Mutating a minibinder against 4a-hydroxytetrahydrobiopterin dehydratase

The target is a bacterial 4a-hydroxytetrahydrobiopterin dehydratase. Its site combines a largely nonpolar helix face, a neighbouring strand and several loop residues.

Target sequence: MTDEQITEQLSQLPGWQREKDAITKTFRFSTYMDGIRFVQQVAEQAEKLNHHPDLHIGYCVVTVSSTTHDSGGITYKDFTLARQIETRKRLMTGTDGESLTPSNWGQSPWSK

Starting binder, 87 residues: MSWAEQIREILQFFERLFEGGDVEEILRRADRLGPVTVRLPSGITVTFMPYDERRRRAYASVTVVDDNGNPNRVEFDFPIPRRRRRR

All structures and outcomes here are computed, and none rests on a binding measurement.

The binder's first helix lies against target I36, V39, A43 and E47, while its fourth strand pairs with the backbone of target L55 and I57. Each variant adds one binder mutation to the reference, the best design so far, and is compared with it.

What does P79->L do to a binder loop position that rests on target Y59 and W110?

Result: Essentially no predicted change, so the starting design remains the reference. Leucine still touches target Y59 but leaves W110, with no evident cost in this setting.

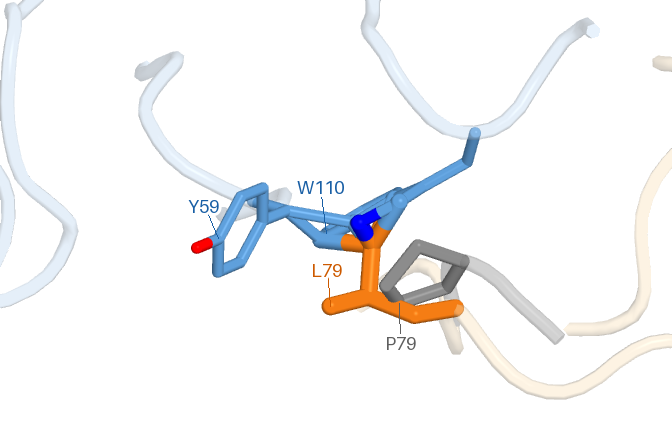
P79->L beside target Y59 and W110, with the old side chain gray, the new one orange and target residues blue. The close-ups each come from a single predicted structure, whose polar contacts are dashed; the discussion ignores those that don't recur across predictions.

Binder D77, in the fourth strand, lies against target H56, hydrogen-bonds to it and pairs with the backbone of target I57. What follows from D77->N?

Result: The prediction is about level, and the reference stays. Asparagine keeps only the backbone pairing, suggesting that the side-chain contacts are dispensable at this stage.

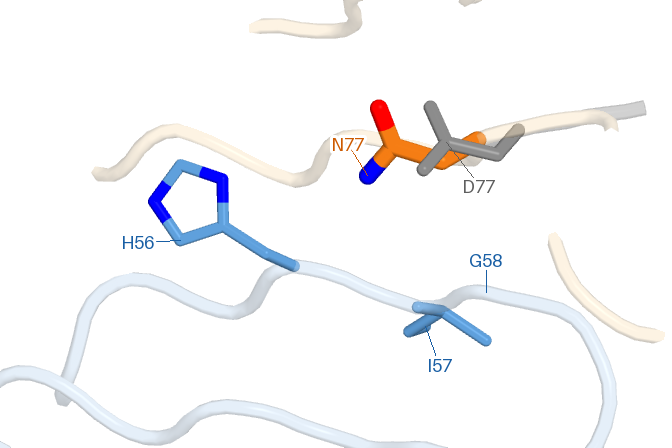
D77->N with target H56, I57 and G58.

In the binder's first helix, F18 leans on target P109 and W110. How does F18->L fare?

Result: A predicted gain makes this variant the reference. Leucine has no consistent target contact, and binder E75 stops packing against target H56. The contacts do not explain the improvement.

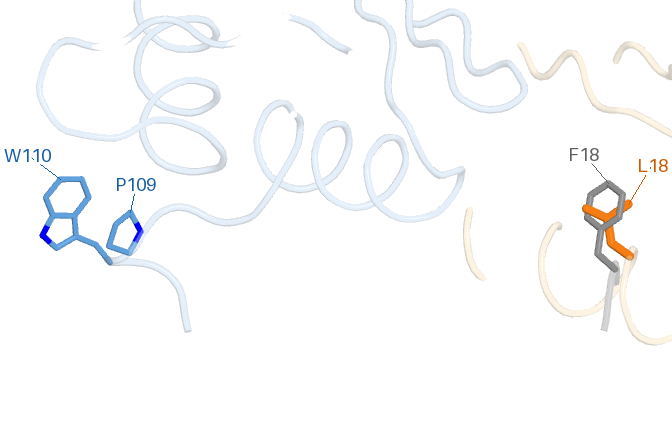
F18->L near target P109 and W110.

Binder E75, in the fourth strand, pairs with the backbone of target L55 and I57 and hydrogen-bonds to target H56. What happens with E75->D?

Result: The variant is predicted to be neutral and is not kept. The shorter acid gives up the histidine bond but preserves the strand pairing, which probably matters more.

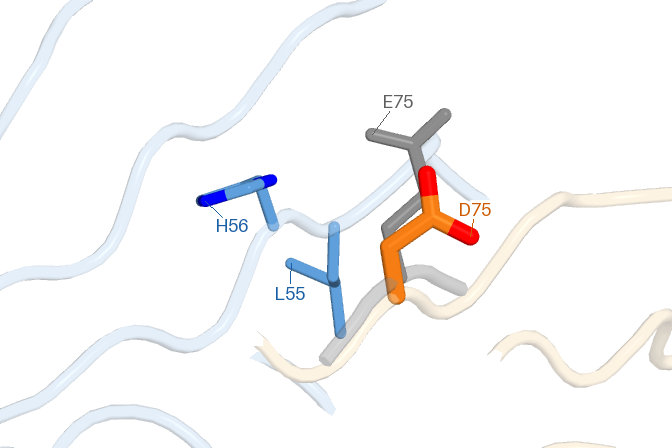
E75->D with target L55 and H56.

On the same strand, binder N72 sits against target H52 and P53 and hydrogen-bonds to the backbone of that histidine. What does N72->T bring?

Result: It brings a predicted gain and joins the reference. Threonine retains the packing without the hydrogen bond. Elsewhere, binder L18 reaches target W110, while binder D77 no longer packs against target H56. Threonine branches close to the backbone and favors strands, so it may steady this segment.

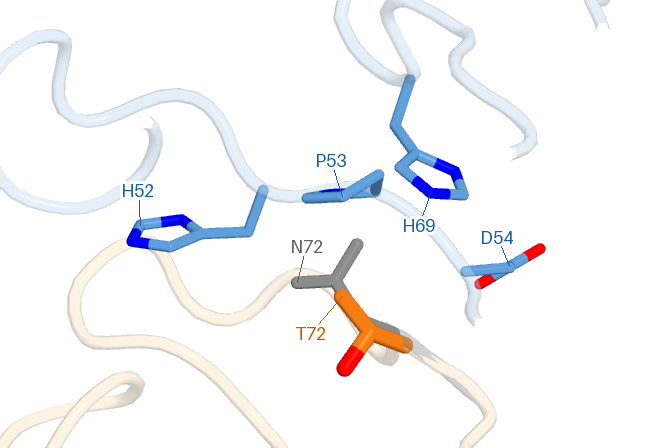
N72->T among target H52, P53, D54 and H69.

Binder T72 now rests against target H52 and P53. How does T72->L compare?

Result: The predicted loss is large, and threonine stays. The variant cannot be placed on the target with confidence. Leucine may be too bulky for a spot that accommodates the smaller, polar asparagine and threonine.

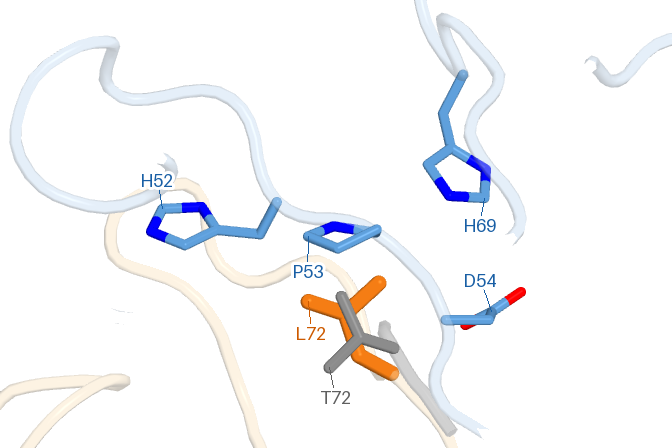
T72->L with target H52, P53, D54 and H69.

Binder E75 still pairs with target L55 and I57 and bonds to target H56. What is the effect of E75->S?

Result: Neither gain nor loss is predicted, and the reference holds. Serine maintains these bonds, and binder D77 again lies against target H56. As with aspartate, the backbone seems to do the main work here.

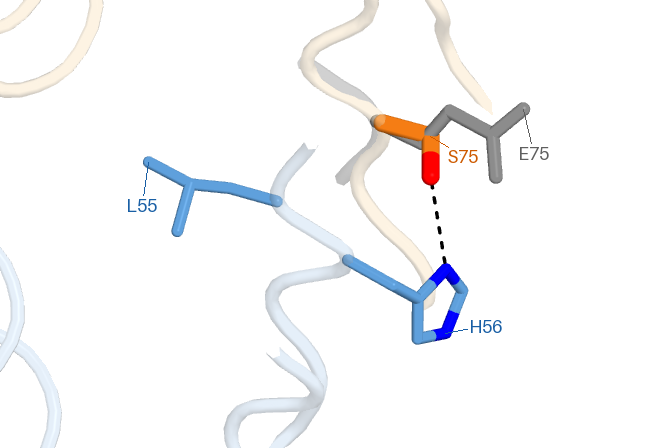
E75->S beside target L55 and H56.

Binder F78, in the loop after the fourth strand, has no lasting contact with the target. What comes of F78->L?

Result: A large predicted gain, which is carried into the reference. Leucine only grazes target W110, but the surroundings of target H56 change: binder R57 and D77 form hydrogen bonds to it, and binder E75 trades its bond for packing. The smaller side chain may let the binder settle better around this histidine.

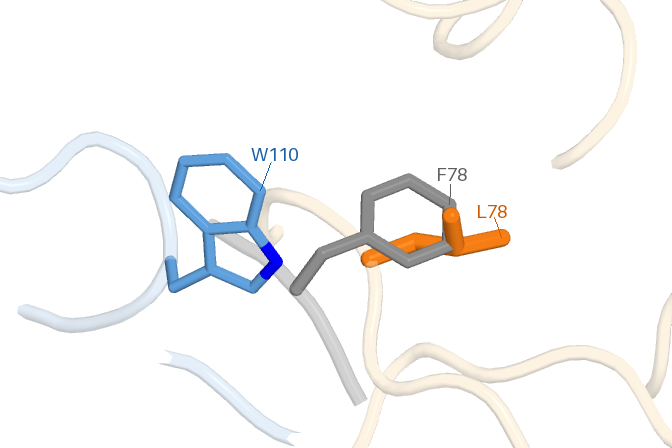
F78->L near target W110.

Binder D22, in the second helix, makes no regular target contact. How does the design respond to D22->E?

Result: The prediction hardly moves, so aspartate stays. Glutamate also remains clear of the target, although binder D67 now touches target H52. Keeping the same charge away from the interface probably disturbs little.

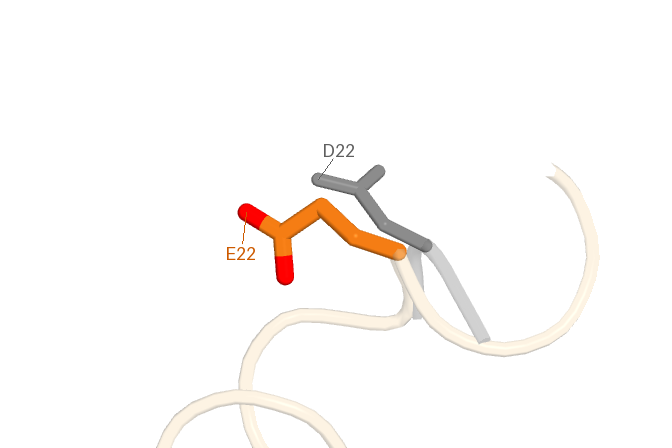
D22->E, with no target residue close enough to draw.

Binder L11, in the first helix, nestles against target I36 and V39. What happens with L11->P?

Result: The variant is dropped after a large predicted loss. Proline touches only target I36. Binder I7 and F76 pick up target L55 and Y32, respectively, but binder A4 loses its backbone bond to target E47, and packing is lost at target P53 and H56. Proline lacks the backbone hydrogen that a helix uses for bonding and probably distorts this one.

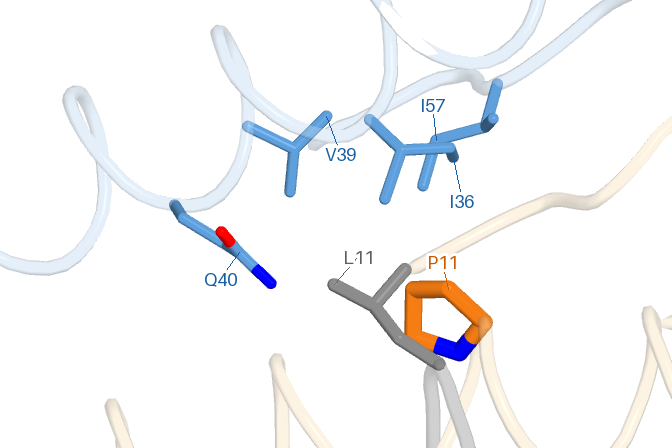
L11->P with target I36, V39, Q40 and I57.

Near the start of that helix, binder W3 contacts target A43, A46, H52, P53 and L55. What does W3->S do?

Result: It causes a large predicted loss and is not kept. No reliable bound arrangement emerges. Small, polar serine presumably cannot cover the surface that the tryptophan rings span.

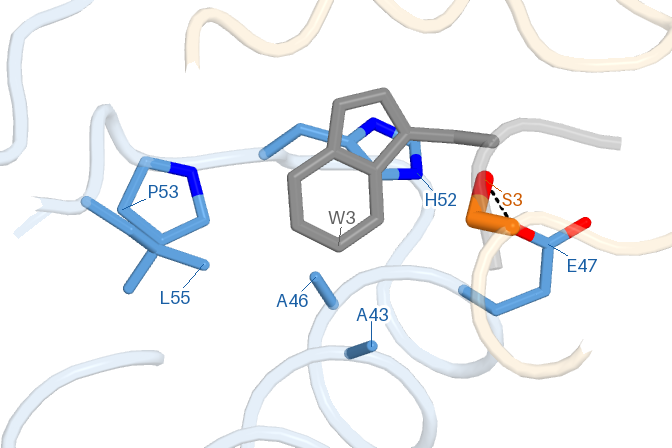
W3->S among target A43, A46, E47, H52, P53 and L55.

Binder R85, in the third helix, lies against target P109 and hydrogen-bonds to its backbone. How does R85->K fare?

Result: A predicted loss leaves arginine in place. Lysine has the same charge but holds no stable contact, suggesting that arginine's reach and broad hydrogen-bonding group matter.

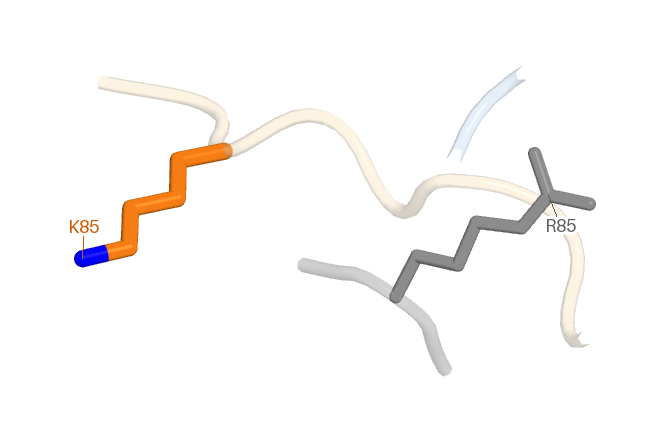
R85->K, with the old binder laid onto the new pose and no target residue close enough to draw.

Binder W3 spans target A43, A46, H52, P53 and L55 in the reference. What follows from W3->T?

Result: The predicted loss is large, and the reference stands. The binder shifts, with threonine touching target H52 and making a backbone hydrogen bond to target E47. Binder A4 loses its hold on target E47, and binder D66 its packing on target H52. Threonine is probably too small to anchor the helix in its former place.

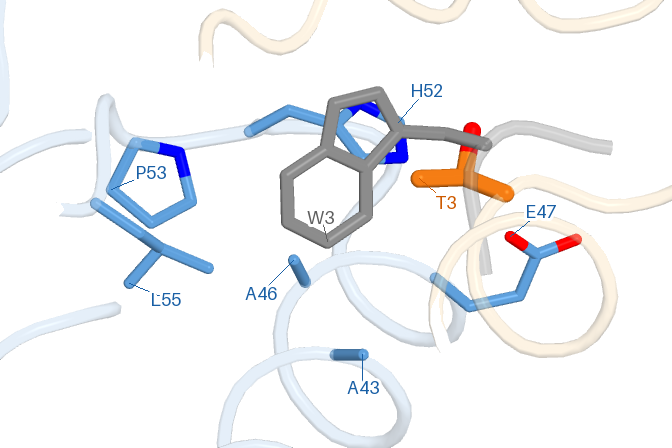
W3->T with target A43, A46, E47, H52, P53 and L55.

Binder V74, in the fourth strand, presses against target L55. What is the effect of V74->M?

Result: Valine stays, as the variant shows a large predicted loss. Methionine still touches target L55, but binder W3 no longer does. The longer side chain may crowd the tryptophan out of its best position.

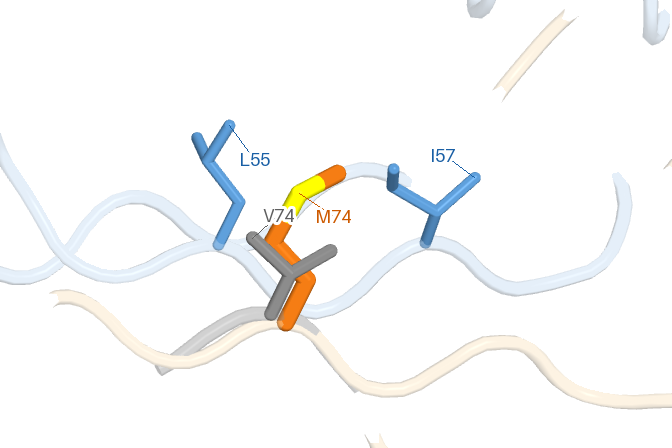
V74->M beside target L55 and I57.

From a binder loop, R57 hydrogen-bonds to target H56. How does R57->T compare?

Result: This is a predicted loss, and the mutation is set aside. Threonine makes no persistent target contact, probably because it is too short to reach the histidine.

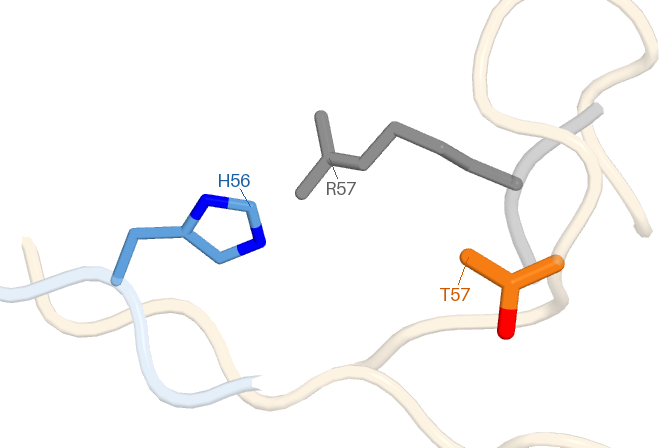
R57->T near target H56.

What happens when W3->E puts an acid at the binder position that meets target A43, A46, H52, P53 and L55?

Result: Tryptophan is retained, since the variant suffers a large predicted loss and has no trustworthy placement. A charge likely suits this mostly nonpolar patch poorly, though serine and threonine suggest that removing the rings is damaging enough.

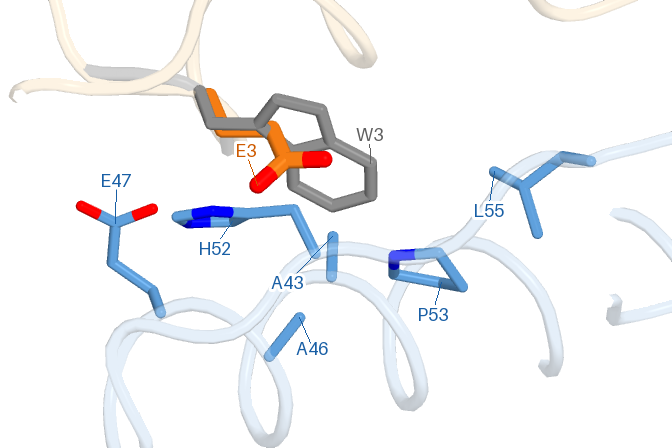
W3->E laid onto the earlier design's pose, with target A43, A46, E47, H52, P53 and L55.

Binder loop residue P79 now rests on target P109 and W110. What does P79->M bring?

Result: A large predicted loss, so proline stays. Methionine finds no steady partner. Binder R57 and D77 lose their bonds to target H56 while binder E75 gains one, and binder T72 leaves target P53. Proline may help shape the current loop. Leucine is tolerated here in the starting design, so the cost may depend on methionine itself or on the intervening mutations.

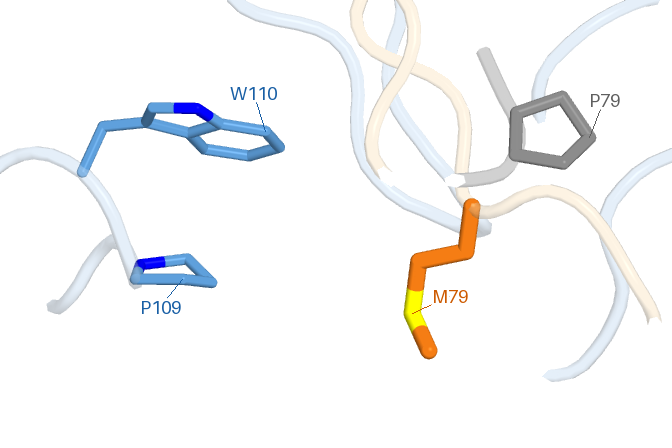
P79->M with target P109 and W110.

Next along the loop, binder I80 just brushes target P109, W110 and S111. How does I80->L fare?

Result: The outcome is a predicted loss, leaving the reference unchanged. Leucine does not sustain even those light contacts, so isoleucine's branching may fit this loop better.

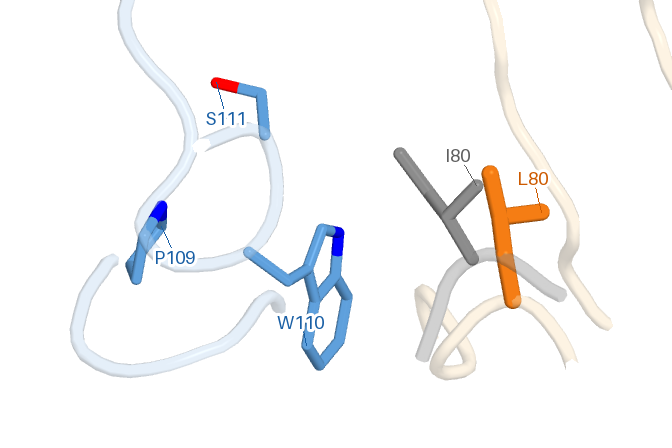
I80->L near target P109, W110 and S111.

Binder I7, in the first helix, sits against target A43. What comes of I7->L?

Result: It gives a predicted loss and is not adopted. Leucine meets target V39 and L55 in place of A43, perhaps seating the helix less well despite its similar chemistry.

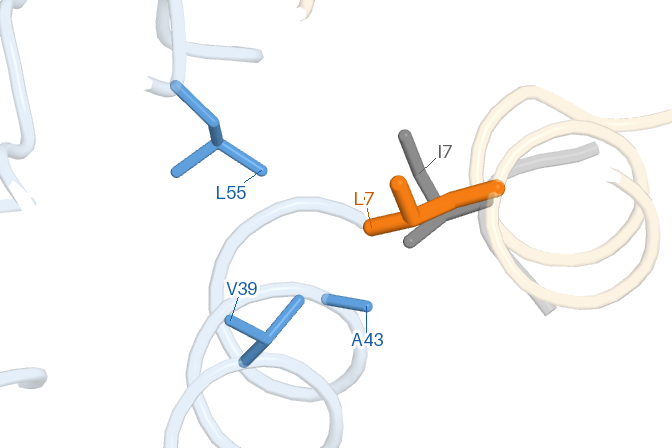
I7->L with target V39, A43 and L55.

The best design carries F18->L, N72->T and F78->L. It shows a large predicted gain over the start, and its interface is modelled with confidence.

Final binder sequence: MSWAEQIREILQFFERLLEGGDVEEILRRADRLGPVTVRLPSGITVTFMPYDERRRRAYASVTVVDDNGNPTRVEFDLPIPRRRRRR

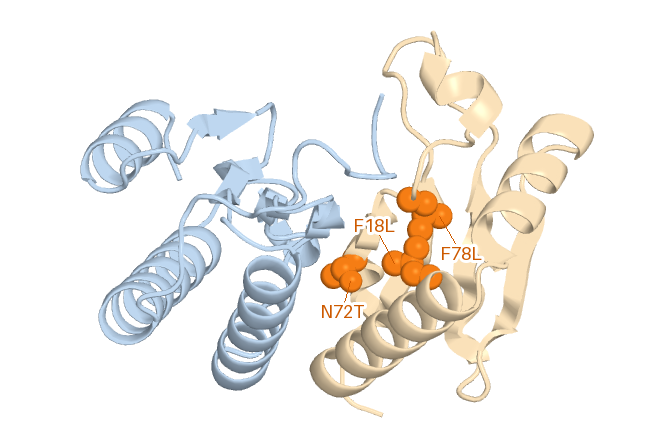
The final complex, with the target pale blue, the binder pale orange and side chains that differ from the start as orange spheres.

The predictions favor a binder that joins a nonpolar helix face to a paired strand. On the binder helix, they favor the large aromatic W3 between the target's helix and strand, isoleucine at position 7 against target A43, and leucine at 11 against target I36 and V39. On the binder strand, they favor compact, branched T72 and V74, along with backbone pairing to target L55 and I57. Binder positions 75 and 77 accept the polar replacements tried, although those variants precede F78->L.

Around this core, the predictions prefer leucine to phenylalanine at binder positions 18 and 78, with P79 and I80 retained near target W110. They also favor arginine at binder positions 57 and 85, reaching target H56 and the backbone of target P109, respectively. The binder changes to avoid are small polar or acidic residues at 3, proline within the first helix, and longer nonpolar side chains at 72 and 74. Even close substitutes, such as leucine at 7 or 80 and lysine at 85, carry a predicted cost.